# Side-chain replacements in a nanobody against a CdiA-CT RNase A domain

The target was a bacterial CdiA-CT RNase A domain-containing protein from Acetobacteraceae, possibly represented here by a single domain.

Target sequence: MLKHVDPTEEYIERRFTKEKRPVVSFFTSKEEGERAIHKVLRDNASKIDTWLKNAANGSSVYVEGYSSGKGAVVIENANRQRKAARRIQVTIVKKEYNGMIYYVQTVKLYQ

Starting nanobody sequence: ELQLVESGGGLVQAGGSLTVSCAASGFTDNILAQGWSRQAPGKERELVAYITIYGYKRYEDTVKGRFTISRDNAKNTLYLQMNSLKPEDTAMYYCARSDYTTGKFDYWGQGTQVTVSG

All structures and binding effects described here were computed, and none was measured in a laboratory. Numbering is sequential along each chain and follows no antibody scheme.

The target site combined a helical surface, a loop around Glu96 and Ile101, and a strand containing Tyr102. In the starting nanobody's CDR2, Tyr50 and Arg58 engaged target Glu96, while Thr52 hydrogen-bonded to target Asp49. CDR3 formed backbone hydrogen bonds with the loop and strand. Each trial modified the best design so far, called the parent, and was judged against it.

## Trial 1: Asn30→Arg and Gly103→Asn

In silico, Asn30→Arg with Gly103→Asn lowered affinity for the target. In the parent, CDR1 Asn30 grazed target Arg42, and CDR3 Gly103 paired its backbone with target Ile101 and Tyr102. A side chain at 103 may have crowded that pairing, but the variant could not be placed reliably, and neither replacement was tested alone. Both were dropped.

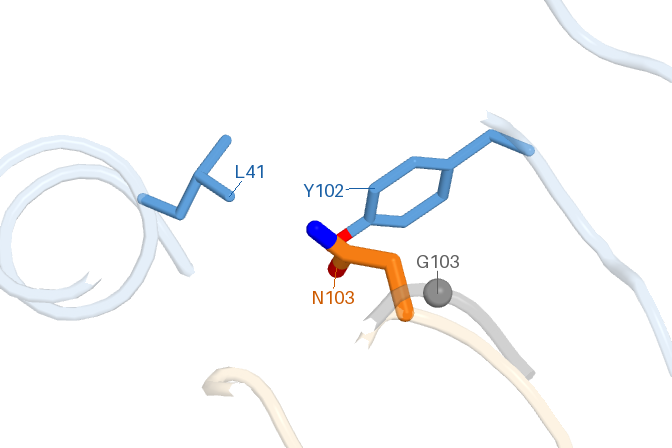
Gly103→Asn overlaid on the parent's pose, with the old residue gray, the new one orange, and target Leu41 and Tyr102 blue. Throughout, dashed lines are the polar contacts of just the one model drawn; the text follows the consensus of the predictions, so the two can differ.

## Trial 2: Tyr100→Leu

For Tyr100→Leu in CDR3, the predicted call was little change in binding. The tyrosine had rested against target Ala45 and Ile48, with a backbone hydrogen bond to Tyr102. Leucine might have offered similar hydrophobic contact, although its placement was uncertain. The parent stayed.

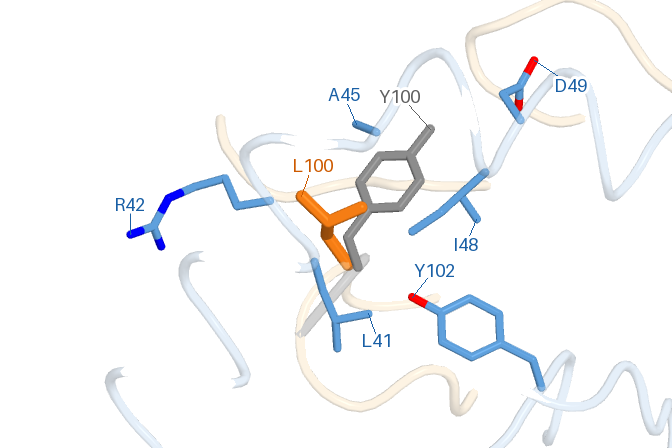
Tyr100→Leu overlaid on the parent's pose, near target Ala45, Ile48 and Tyr102.

## Trial 3: Thr52→Lys and Tyr100→Met

Thr52→Lys with Tyr100→Met appeared to leave predicted affinity lower. Threonine's short hydroxyl side chain had suited target Asp49, and lysine may have been too long despite its complementary charge. Methionine also removed the ring beside target Ala45 and Ile48. Without a dependable pose the cause remained open, and the pair was discarded.

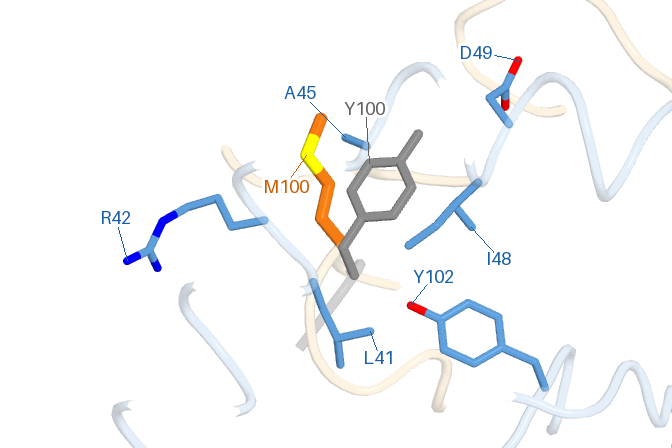
Tyr100→Met superimposed on the parent's pose, beside target Ala45, Ile48 and Asp49.

## Trial 4: Arg58→Gly and Gly103→Tyr

In the computation, Arg58→Gly with Gly103→Tyr reduced affinity. Glycine could not preserve arginine's salt bridge to target Glu96, while tyrosine added bulk where the two backbones met. Either could have hurt, but the binding geometry was unresolved. Neither was kept.

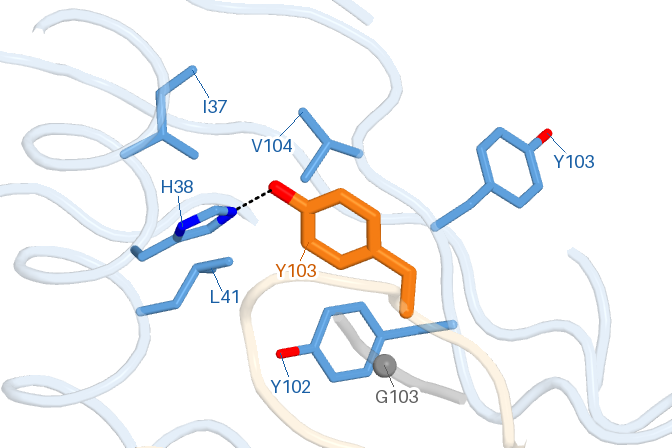
Gly103→Tyr with target His38, Leu41, Tyr102 and Val104.

## Trial 5: Asn30→Phe

This trial examined Asn30→Phe, and the prediction was essentially unchanged binding. Where asparagine had brushed target Arg42, the ring lay against Glu34 and His38. The nanobody shifted, and its Tyr100 gained a backbone hydrogen bond with target Val104, while its Leu32 left target Ile101. Gains and losses may have cancelled, and Asn30 remained.

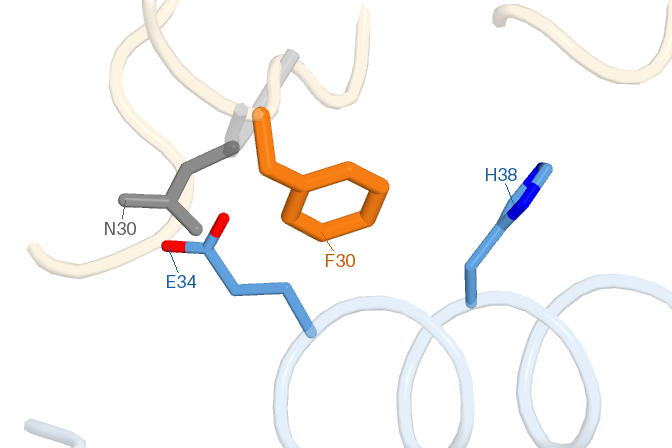
Asn30→Phe beside target Glu34 and His38, with the parent overlaid on the new pose.

## Trial 6: Tyr54→Gly

Tyr54→Gly in CDR2 seemed to leave modelled affinity far higher. Tyrosine had leaned on target Ser46 and Asp49, whereas glycine only skimmed Ala45 and Asp49. The nanobody resettled, bringing its Ile53 against target Arg42 and giving its Tyr56 a backbone hydrogen bond to target Asp49, although its Arg58 lost some contact with target Glu96.

The ring had plausibly held the loop away from the helix, or glycine allowed a more suitable backbone shape. A residue can make contacts of its own while obstructing better ones for its neighbours. This variant became the parent.

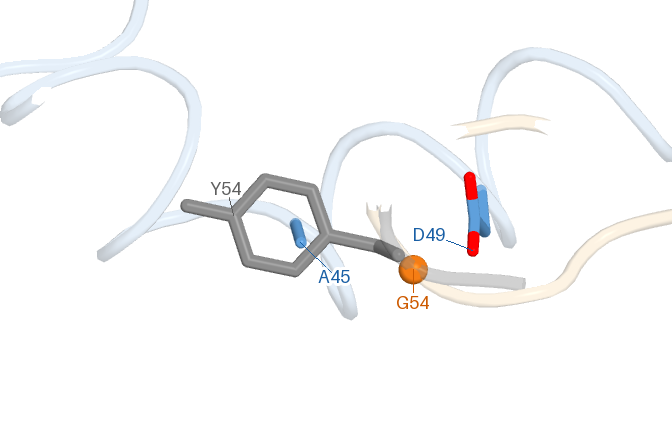
Tyr54→Gly near target Ala45 and Asp49, with the earlier nanobody overlaid on the new pose.

## Trial 7: Tyr50→Lys and Ile53→Val

In silico, the CDR2 pair Tyr50→Lys and Ile53→Val weakened binding. Lysine still met target Ile101 but lost tyrosine's hydrogen bond to Glu96, and the shorter valine scarcely reached target Arg42. Nanobody Gly103 also lost its backbone bond with target Ile101. Any of these losses could have contributed, and the parent stood.

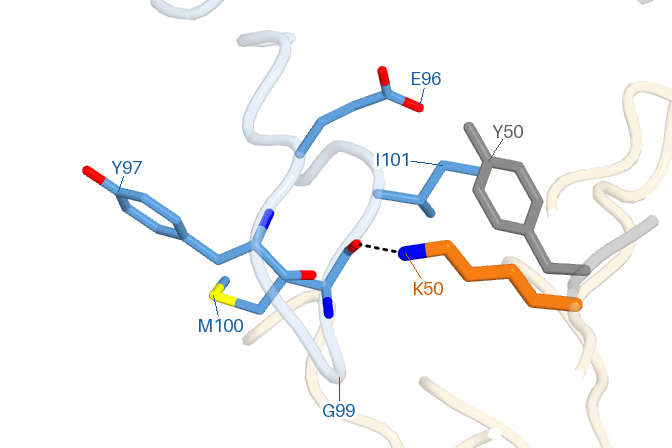
Tyr50→Lys facing target Glu96, Gly99 and Ile101.

## Trial 8: Ile53→Met and Arg58→Asn

With Ile53→Met and Arg58→Asn, the predicted verdict was comparable binding. Methionine extended the contact with target Arg42 to His38 and Leu41, while asparagine exchanged the salt bridge to target Glu96 for a hydrogen bond. Broader packing may have offset weaker charge attraction. The pair was not adopted.

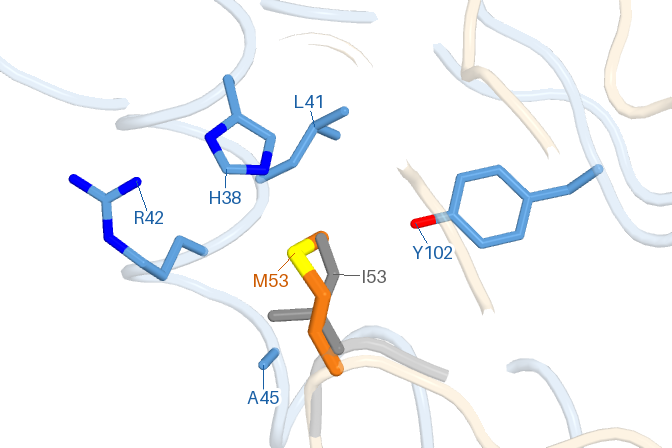
Ile53→Met among target His38, Leu41 and Arg42.

## Trial 9: Ile53→Glu and Tyr100→Ala

Ile53→Glu with Tyr100→Ala appeared to leave computed affinity lower. In the parent's shifted pose, nanobody Tyr100 nestled among target Glu34, Ile37, Leu41 and Val104 and bonded to the Val104 backbone. Alanine gave this up for contact with target His38. That loss probably outweighed the salt bridge that glutamate gained with target Arg42, and both replacements were set aside.

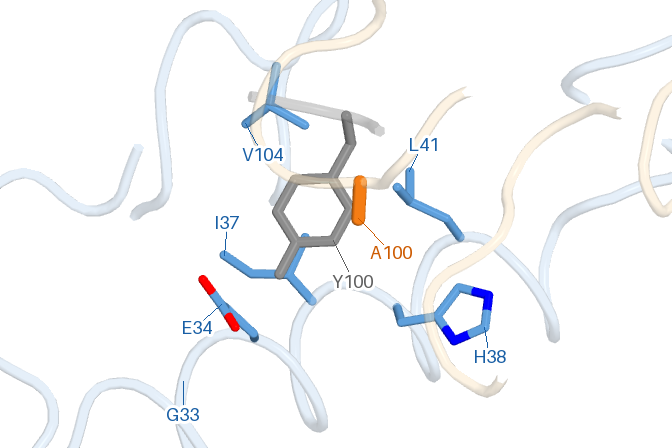
Tyr100→Ala with target Glu34, Ile37, His38, Leu41 and Val104.

## Trial 10: Gly55→Pro and Tyr100→His

As modelled, Gly55→Pro in CDR2 with Tyr100→His decreased affinity. Proline, like glycine, only grazed target Asp49. Histidine preserved most of tyrosine's contacts but missed target Leu41. Reduced hydrophobic burial could explain the result, as could proline's rigid backbone and lack of an amide hydrogen. The parent was retained.

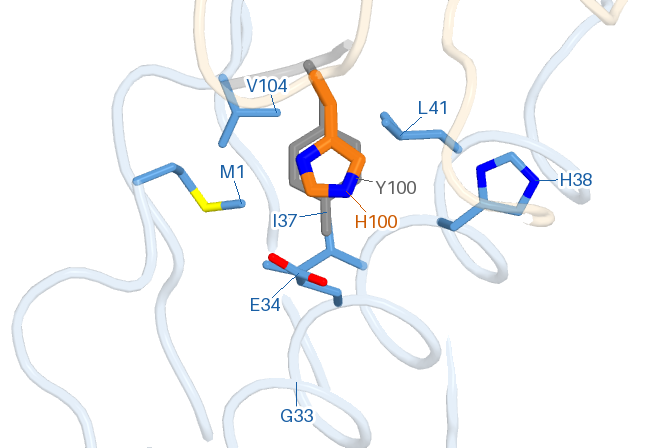
Tyr100→His among target Glu34, Ile37, Leu41 and Val104.

## Trial 11: Ile31→Leu

Next came Ile31→Leu in CDR1, predicted to do little to binding. Both isomers made only glancing contact with target His38, so their different branching probably mattered little. Ile31 stayed.

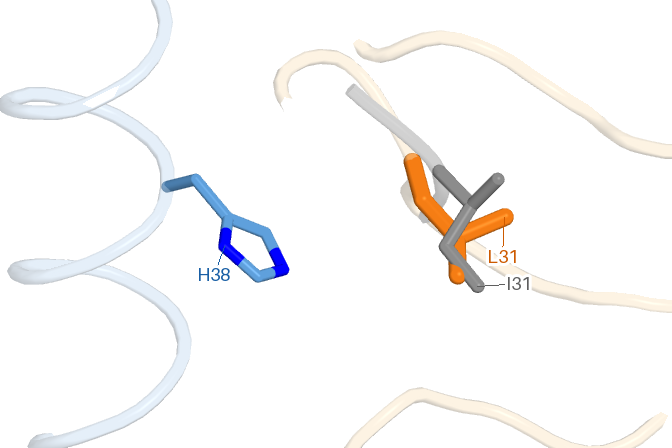
Ile31→Leu beside target His38.

## Trial 12: Thr102→Leu

Thr102→Leu in CDR3 seemed to leave expected affinity about where it was. Threonine had brushed target Tyr103, and leucine brushed target Tyr102. Nanobody Asn30 and Leu32 gained contact with target His38, but Leu32 left the target's Ile101 and Tyr102, and nanobody Tyr100 left target Ile37. The exchange was apparently even and was not carried forward.

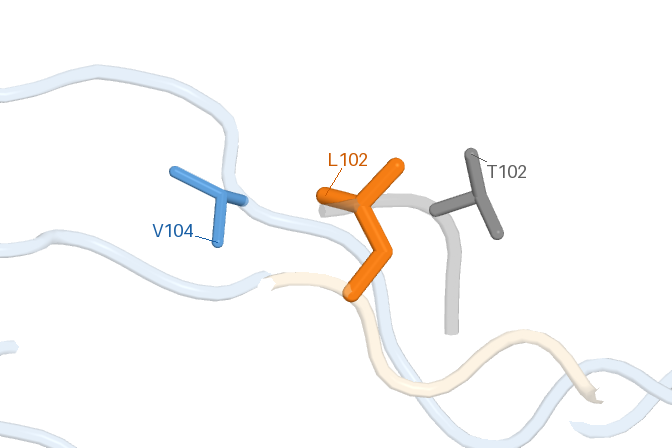
Thr102→Leu near target Val104, with the parent overlaid on the new pose.

## Trial 13: Tyr56→Lys

In silico, Tyr56→Lys in CDR2 lowered affinity. Tyrosine had covered target Asp49, Leu52 and Lys53, whereas lysine touched only Asp49 and lost the backbone hydrogen bond. The bonds from nanobody Tyr50 and Arg58 to target Glu96 also vanished, as did that from nanobody Thr52 to target Asp49. The ring probably braced the whole loop, and it was retained.

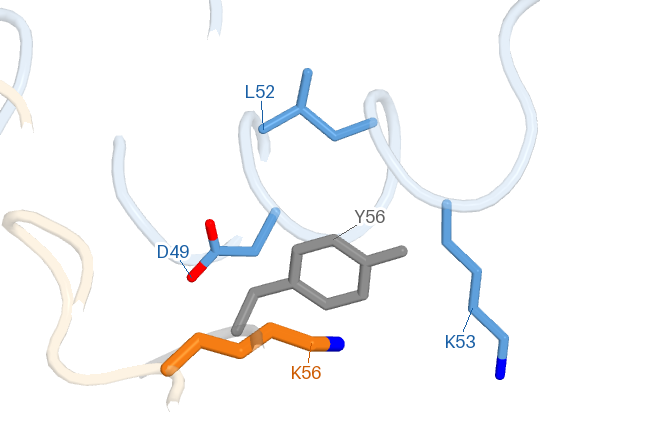
Tyr56→Lys against target Asp49, Leu52 and Lys53.

## Trial 14: Ser98→Leu and Tyr100→Pro

For the CDR3 pair Ser98→Leu and Tyr100→Pro, the predicted call was greatly enhanced binding. Serine had hardly reached target Ile101, whereas leucine pressed against Ile101 and Tyr102. Proline covered less than tyrosine but met target His38 and Leu41 and kept the backbone bond with Val104. CDR1 traded target Ile101 and Tyr102 for His38 and Leu41, and nanobody Phe105 lost its backbone bond with target Gly99.

Filling a hydrophobic gap with leucine was a plausible explanation, although neither replacement was isolated. Both entered the new parent.

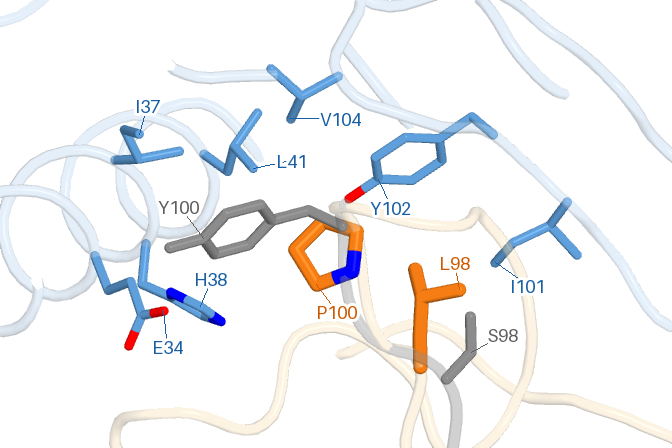
Ser98→Leu and Tyr100→Pro with target His38, Leu41, Ile101, Tyr102 and Val104.

## Trial 15: Asn30→Arg and Pro100→Tyr

Asn30→Arg with Pro100→Tyr appeared to leave predicted affinity higher. Arginine kept asparagine's contact with target His38, reached Glu34 and formed a salt bridge with Glu31, suiting this acidic part of the helix. The restored tyrosine preserved proline's contacts, added target Ile37 and hydrogen-bonded to Glu34.

Either replacement could have driven the gain, and both were carried forward. Arg30 had also featured in the first trial, suggesting that the setback there came from its partner replacement or the different surroundings.

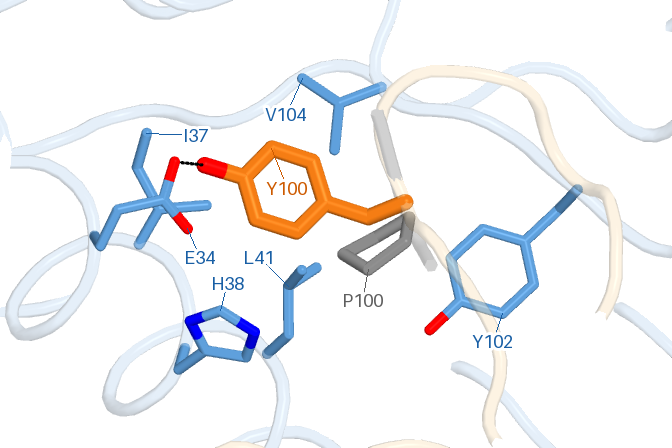
Pro100→Tyr among target Glu34, Ile37, His38, Leu41 and Val104.

## Trial 16: Tyr56→Phe and Lys104→Arg

By computation, Tyr56→Phe with Lys104→Arg in CDR3 did not appreciably alter affinity. Phenylalanine reproduced tyrosine's contacts, suggesting that the hydroxyl was dispensable. Arginine stayed against target Met100 and added a hydrogen bond to the Asn98 backbone, perhaps offset by nanobody Arg58 approaching the similarly charged target Lys94. The parent stayed.

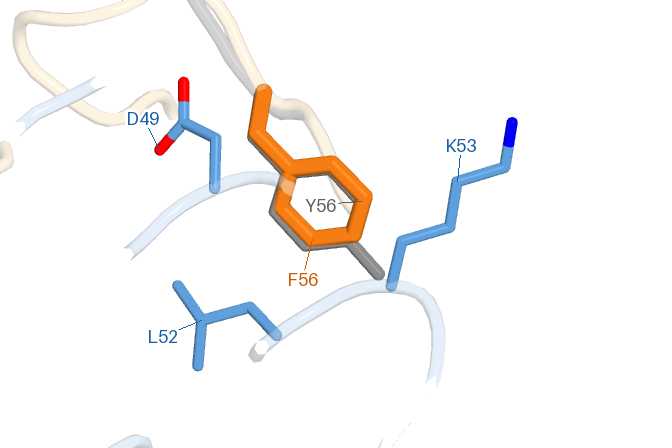
Tyr56→Phe against target Asp49, Leu52 and Lys53.

## The resulting design

The best design came from trial 15 and was predicted to bind far better than the start. It carried Asn30→Arg, Tyr54→Gly and Ser98→Leu.

Final nanobody sequence: ELQLVESGGGLVQAGGSLTVSCAASGFTDRILAQGWSRQAPGKERELVAYITIGGYKRYEDTVKGRFTISRDNAKNTLYLQMNSLKPEDTAMYYCARLDYTTGKFDYWGQGTQVTVSG

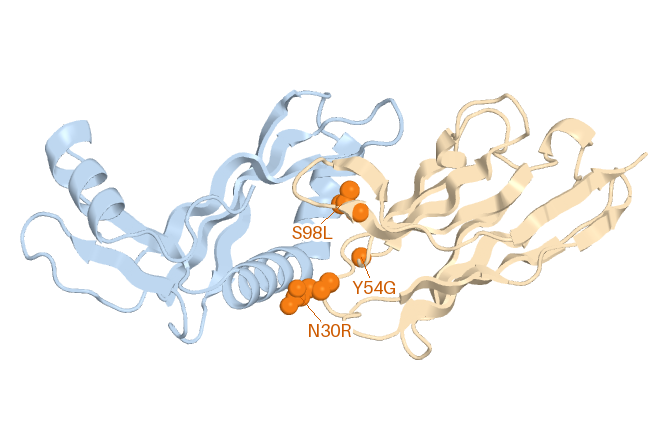
The final complex, with the target pale blue, the nanobody pale orange, and Asn30→Arg, Tyr54→Gly and Ser98→Leu as orange spheres.

## What this target wants from a binder

In CDR2, the predictions favored glycine at 54 and an aromatic ring at 56 lying over target Asp49, Leu52 and Lys53. Nanobody Tyr50, Thr52 and Arg58 supplied polar partners for target Glu96 and Asp49.

In CDR3, they favored a hydrophobic residue at 98 against target Ile101 and Tyr102, combined with a residue at 100 that reached target Leu41 and paired with the Val104 backbone. The best combination used tyrosine there, alongside a positive CDR1 residue at 30 facing target Glu31.

The predictions argued against tyrosine at 54 and lysine at 56. More tentatively, because the replacements came in pairs, they disfavored side chains at 103, proline at 55, lysine at 50 or 52, glycine at 58, and alanine or histidine at 100.